Researcher: How can a small helical binder cover a surface where exposed hydrophobic side chains lie among acidic ones? The target is a rubrerythrin diiron-binding domain-containing protein from Sorangium.

Target sequence: MASVIGGEAAFIGSLTELIELNWSTVDALAAALSRMSRPGDKSRLAGFLHDHERHLEVLAALAHELGEPPVESAVRPKLRSKALTNGMVGDRAILEAMRHYEEDSCAAYERMISFREGLSERARDVLRHSLAVERRHRDWFSEQLDSRQGLLLLPL

Starting minibinder, 66 residues: MSEKEREKFEKLIEKLRKLLKKNGDGKSEARQARIKYLIRMIESYLEGEGDPEKLKRFVKYYMRFL

Backbone model:
Amino acid sequence: MASVIGGEAAFIGSLTELIELNWSTVDALAAALSRMSRPGDKSRLAGFLHDHERHLEVLAALAHELGEPPVESAVRPKLRSKALTNGMVGDRAILEAMRHYEEDSCAAYERMISFREGLSERARDVLRHSLAVERRHRDWFSEQLDSRQGLLLLPL
Amino acid sequence: MSEKEREKFEKLIEKLRKLLKKNGDGKSEARQARIKYLIRMIESYLEGEGDPEKLKRFVKYYMRFL
């Protein structure tokens, strides 16, 4: 029984979804970096935002190679996290929201890379690099959440 | 892509780059990312074999929301 769905339509749908997720993450990072209280956090998130810009360039090149039109939904900003739109939440809630965005990003890249058809090995390797970057983002957020919780709960 | 179409897109890139330079007005990082992306998208079509009609439709739609 084939448990992997490998169709041209499914692959294109996944590519579109990944592009849209990257734009959603750019919007989330922009909101987060404008609101984070620590200058080091702002600098780190700006770097992550630039990484997602590079991801979008890679995905645009892939879509172009496949003859697909540019993804129009990327035009209108949409910010879906309540933590990123609620001006009364603090840094921890923002970091938690961003970890979830990066976890979703990792999962989406894993799904894209697992397609057996529609993706050359060269393109797959490029996407693996993007996934590695996203895993570092996710891990950074996890480390901050663990570290800052530990500072509050453990003696120095 | 015709020479006239190419020239129009090159002029659009210059206008978009000027818009980025004027960003001292407090434009958000997300807006800047979108302008940079549009520039790179146009450059990619000018370098490749992309369908200029798809690019024209995308640019027309995209500019409404910058």
């Amino acid at each position: 029984m084939a448990s992997v769905i490998g169709g041209e339509a499914a692959f294109i749908g996944s590519l579109t979804e990944l592009i849209e997720l990257n734009w959603s993450t750019v919007d989330a990072l922009a909101a987060a970096l404008s609101r984070m209280s620590r200058p080091g956090d702002k600098s780190r998130l700006a770097g992550f935002l630039h990484d997602h810009e590079r991801h979008l360039e890679v995905l645009a090149a892939l879509a172009h190679e496949l003859g697909e039109p540019p993804v129009e939904s990327a035009v209108r900003p949409k910010l879906r996290s309540k933590a990123l739109t609620n001006g009364m939440v603090g840094d921890r809630a923002i970091l938690e929201a961003m970890r979830h965005y990066e976890e979703d990003s990792c999962a989406a890249y894993e799904r894209m890379i697992s397609f057996r058809e529609g993706l050359s090995e060269r393109a797959r390797d490029v996407l693996r690099h993007s996934l590695a970057v996203e895993r570092r983002h996710r891990d950074w957020f996890s480390e901050q959440l663990d570290s800052r919780q530990g500072l509050l709960l453990l003696p120095l | 892509m015709s020479e006239k179409e190419r020239e129009k897109f090159e002029k659009l890139i210059e206008k978009l780059r000027k818009l980025l330079k004027k960003n001292g007005d407090g434009k958000s990082e997300a807006r800047q990312a979108r302008i940079k992306y549009l520039i790179r998208m146009i450059e990619s079509y000018l370098e490749g074999e992309g369908d200029p009609e798809k690019l024209k439709r995308f640019v027309k739609y995209y500019m409404r929301f910058l």

Modeller: It has to bury greasy patches while leaving carboxylates solvated or paired. The binder's helix 2 lies against target W23 and acidic D27, E53 and E57, while helix 3 covers the stretch around target P70 and V75. All structures and outcomes here are computed, with no affinity measured.

Researcher: What does A33V do in helix 2?

Modeller: Predicted binding is weaker, so the starting design stays. Binder A33 nestles against target W23 and E53, while the valine variant has no reliable placement. Crowding is possible, but unproven.

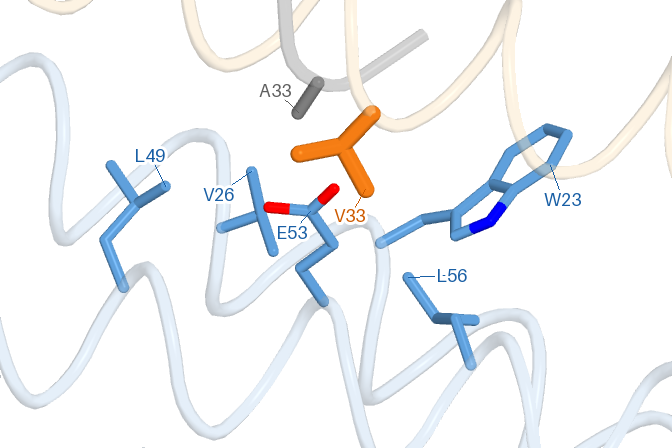
A33V near target W23, V26 and E53, with the old side chain gray, the new one orange and target residues blue. Each close-up shows one of several predicted models, with close polar atoms joined by dashes; the text goes by what most predictions agree on, which may be fewer bonds.

Researcher: And F65R, in helix 3?

Modeller: It is predicted to be deleterious and is dropped. The phenylalanine rests on target V75 and R76. With arginine the binding mode is uncertain, leaving the cause unclear.

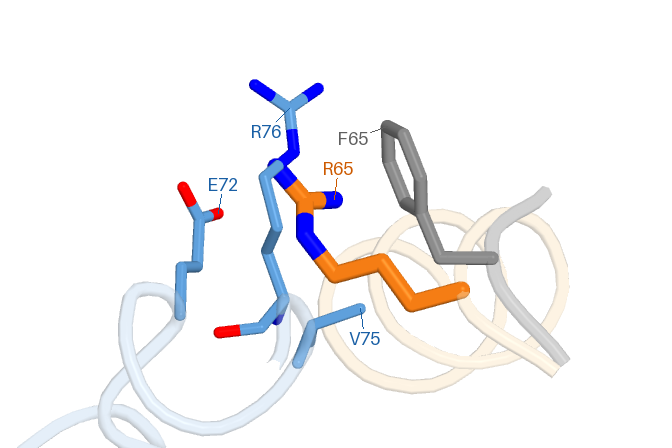
F65R near target V75 and R76, with the variant laid onto the earlier pose.

Researcher: What about E7K+A30S+Y61S?

Modeller: The combination is predicted to be neutral and is not kept. Binder position 7, in helix 1, makes no lasting contact either way. Binder A30 only grazes the target, whereas serine hydrogen-bonds to target D27. Y61S gives up packing on target E72 and V75. Gain and loss might cancel, or both might be minor.

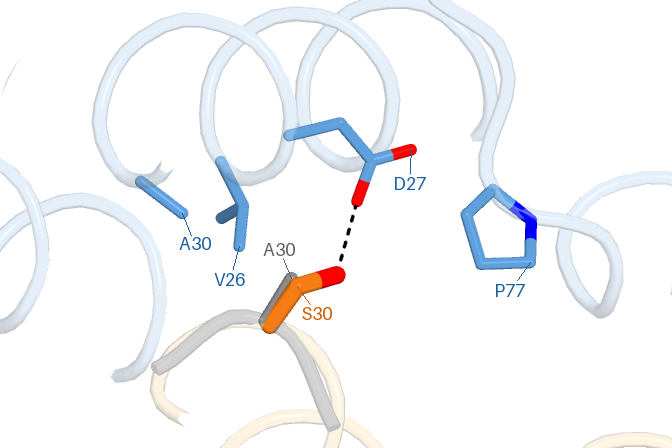
A30S near target V26, D27 and A30.

Researcher: How does A30S+K36R+R40K fare?

Modeller: The modelled interaction gets stronger, making this the current lead. Binder S30 again bonds to target D27, while R36 and K40 preserve salt bridges to target E53 and E57, with K40 also packing there. Binder E29 gains target A30, and binder A33 loses target W23. Hydroxyls and positive charges suit this acidic face, but no single mutation can take the credit.

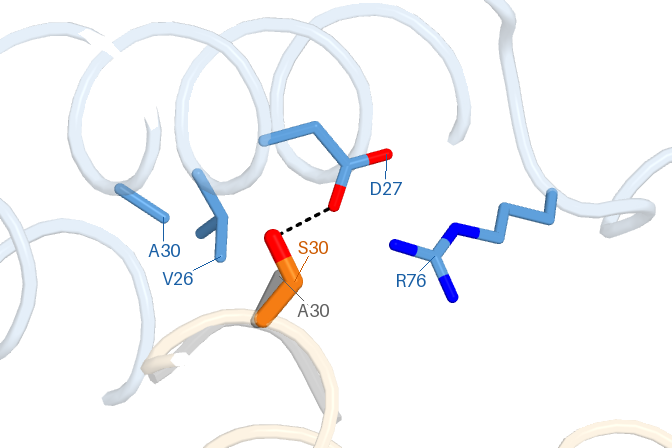
A30S beside target V26, D27, A30 and R76.

Researcher: What happens with Y62F in helix 3?

Modeller: Predicted binding is much weaker, and tyrosine stays. In the current lead, binder Y62 merely brushes target W23, yet removing its hydroxyl leaves no dependable pose. So slight a contact does not explain the drop.

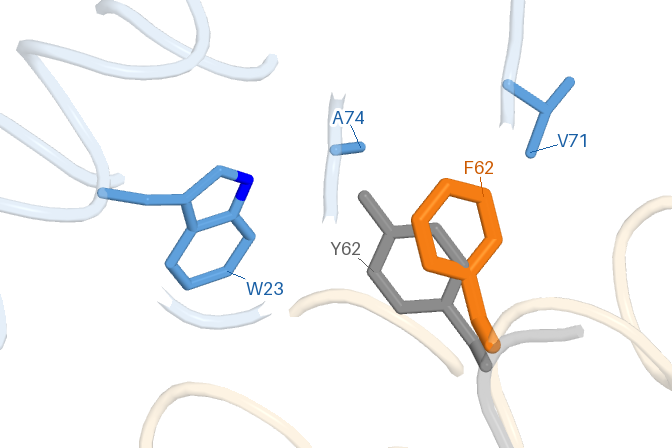
Y62F near target W23, V71 and A74, with the variant laid onto the earlier pose.

Researcher: And S44M in helix 2?

Modeller: It is predicted to be beneficial and joins the current lead. Serine has no persistent contact, whereas methionine reaches target A60, A61 and H64. Its flexible, nonpolar chain probably buries helix surface that serine leaves uncovered. The gain comes despite binder K40 losing its salt bridge to target E57.

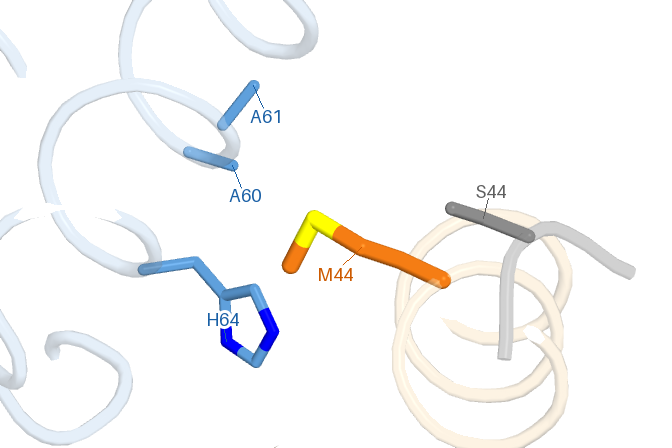
S44M beside target A60, A61 and H64.

Researcher: What does Y61R do in helix 3?

Modeller: Predicted binding is about the same, so it is not adopted. Tyrosine lies against target E72 and V75. Arginine keeps the E72 packing and adds a salt bridge there, but loses V75. Exposed ion pairs compete with water, which may limit their value.

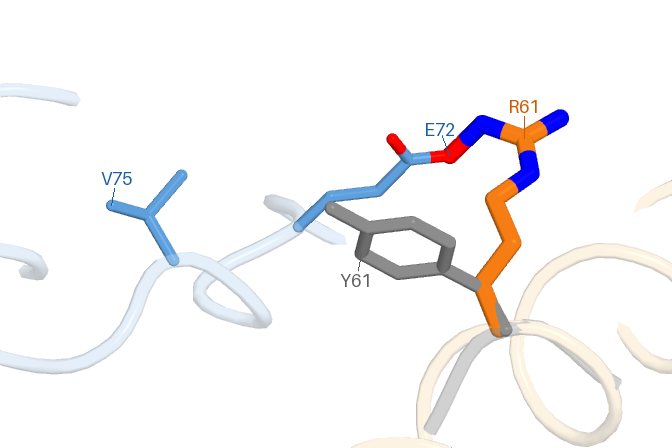
Y61R beside target E72 and V75.

Researcher: And F65N?

Modeller: It is predicted to be tolerated, without displacing the current lead. The smaller, polar asparagine still touches target V75 but loses R76, suggesting the ring is dispensable here.

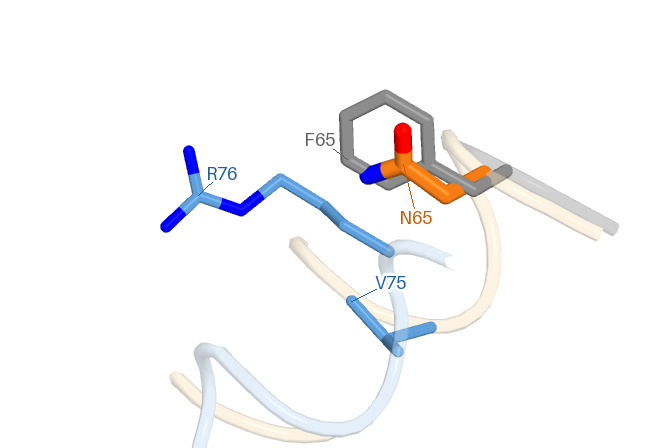
F65N beside target V75 and R76.

Researcher: What about Y62V?

Modeller: The modelled interaction gets stronger, and valine enters the current lead. Both the old and new side chains now contact target V75, but binder F58 gains that contact as Y61 loses it. A compact side chain may let its neighbours settle better. Since valine also lacks a hydroxyl, that loss alone cannot explain Y62F.

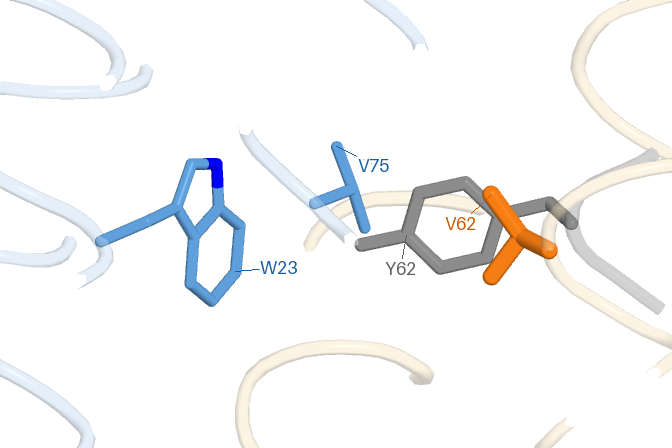
Y62V near target W23 and V75.

Researcher: How does A33V+K54Q+F58V fare?

Modeller: It is predicted to be damaging and is discarded. Binder V33 adds target V26 to its contacts, and Q54 rests on target P69 as lysine does. In helix 3, F58V keeps target P70 but loses E72 and V75, while binder R34 loses its packing on target V75 and P77. Thinner coverage around V75 is a plausible cause, though the mutations are not separated.

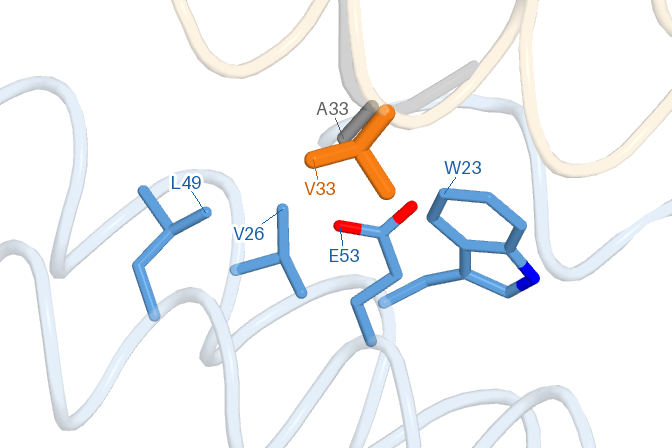
A33V near target W23, V26, L49 and E53.

Researcher: And Y61S alone?

Modeller: Predicted binding is essentially unchanged, and tyrosine stays. Serine still touches target E72 but loses tyrosine's hydrogen bond to target R76. Elsewhere, binder F58 gains target V71, binder Y45 loses target P70, and binder R57 loses its salt bridge to E72. This position seems permissive.

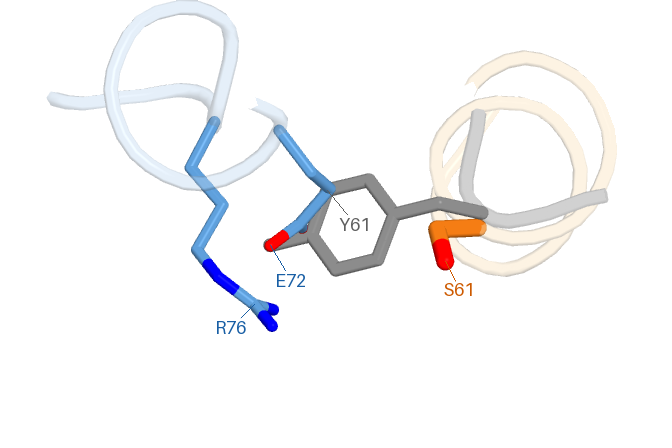
Y61S near target E72 and R76.

Researcher: What does A33V alone do in the current lead?

Modeller: Here it is predicted to be neutral, and is not kept. Valine retains target W23 and E53 and adds V26, so there is room for it, and its earlier cost apparently depends on context. This also shifts suspicion in the triple variant toward K54Q or F58V.

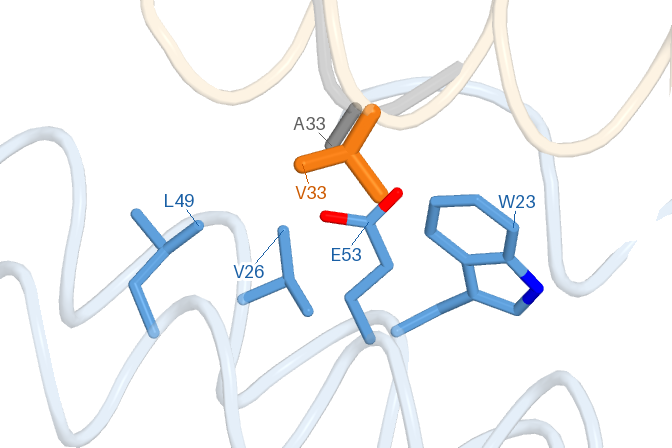
A33V beside target W23, V26, L49 and E53.

Researcher: What about K40H in helix 2?

Modeller: The modelled interaction gets far weaker, so lysine remains. Lysine lies along target E57, whereas histidine makes no stable contact and the binder shifts. Binder A33 loses target W23, binder R57 loses its bridge to target E72, and binder F65 loses target V75. Shorter and mostly uncharged, histidine probably cannot replace lysine or arginine beside this glutamate.

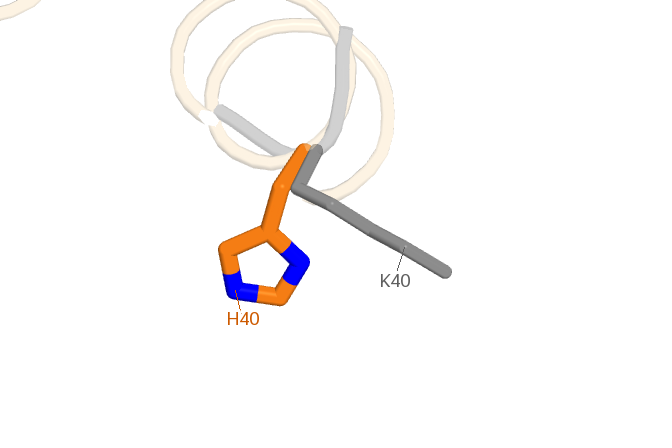
K40H with the old binder laid onto the new pose, and no target residue close enough to draw.

Researcher: And F65R in the current lead?

Modeller: This time it is predicted to be tolerated, though not carried forward. Phenylalanine covers target V75, R76 and P77, while arginine holds no regular contact. Perhaps the strengthened interface can spare packing that the starting design cannot.

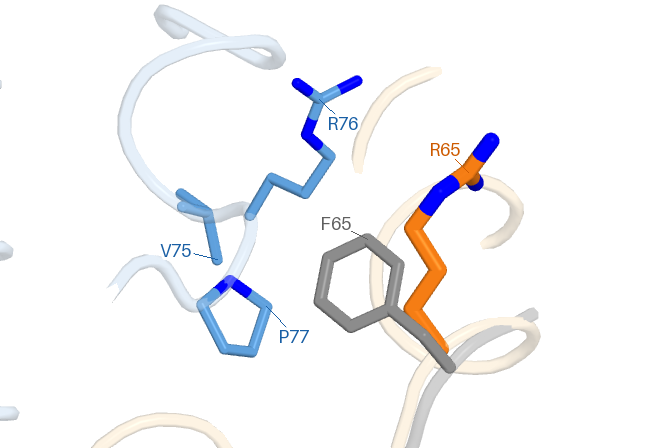
F65R near target V75, R76 and P77.

Researcher: What happens with R34D+R57A+V62I?

Modeller: It is predicted to be strongly deleterious and is set aside. No reliable pose emerges. In the current lead, binder R34 in helix 2 packs on target W23, V75 and P77, pairs with D27 and hydrogen-bonds to the V75 backbone. Aspartate would lack that reach and could repel D27. However, R57A also removes a bridge to target E72, and V62I adds bulk beside target V75, so the blame is uncertain.

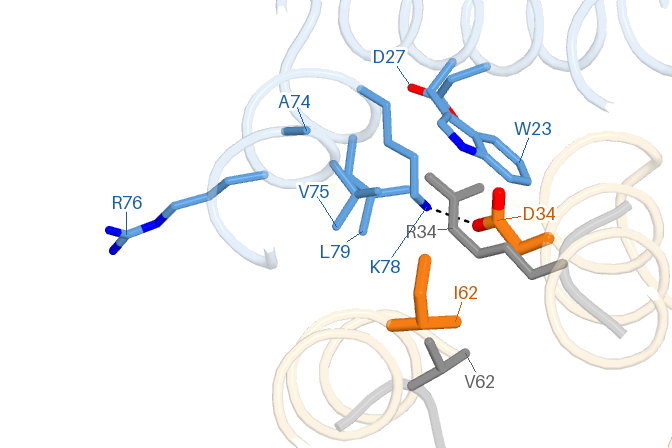
R34D and V62I near target W23, D27, V75 and R76.

Researcher: And R57A alone, in helix 3?

Modeller: Predicted binding holds steady, and the current lead stays. Alanine only skims target E72, so arginine's salt bridge appears expendable. That points to R34D or V62I in the preceding variant, with R34D the likelier on chemical grounds.

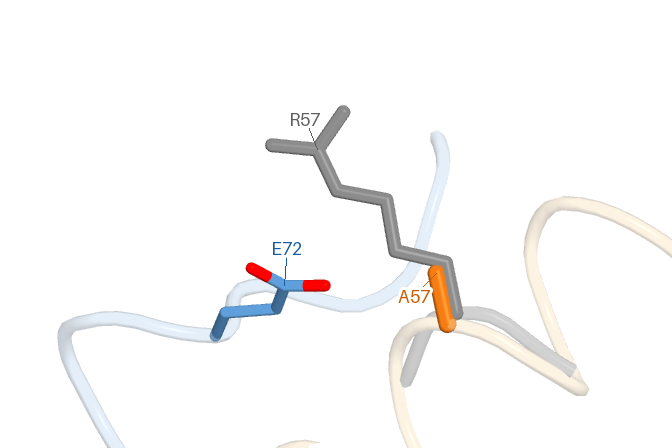
R57A beside target E72.

Researcher: Which design is best overall?

Modeller: The one carrying A30S+K36R+R40K+S44M+Y62V. Its predicted binding is far stronger than the starting design's, and its interface is modelled with confidence.

Final sequence: MSEKEREKFEKLIEKLRKLLKKNGDGKSESRQARIRYLIKMIEMYLEGEGDPEKLKRFVKYVMRFL

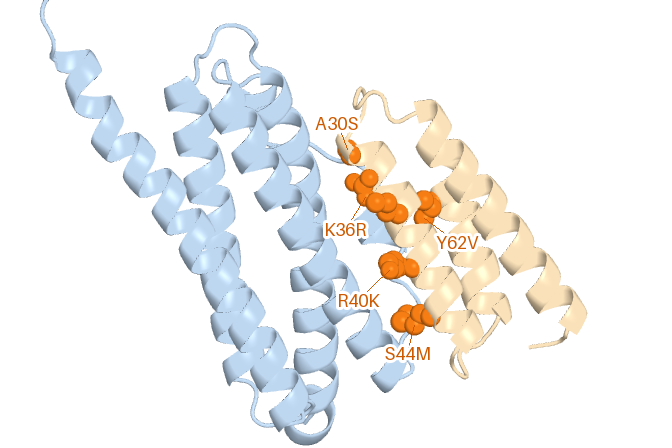
The final complex, with the target pale blue, the binder pale orange and side chains that differ from the start as orange spheres.

Researcher: What does this target want from a binder?

Modeller: The predictions favor nonpolar packing flanked by long, basic side chains. Methionine at binder 44 covers target A60, A61 and H64, and compact valine at 62 suits target V75. Binder S30, R36 and K40, facing target D27, E53 and E57, are favored as a set.

The models also support keeping binder R34 against target W23 and D27, and aromatic F58 over target P70 and V75, though that evidence comes from combined mutations. Binder Y37 packs on target W23, L56 and A60 but is never varied. Positions 57 and 61 are forgiving, while 33 and 65 accept the tested changes only in the improved designs. The predictions argue against histidine at 40, phenylalanine at 62 and, less certainly, an acid at 34 or a small side chain at 58.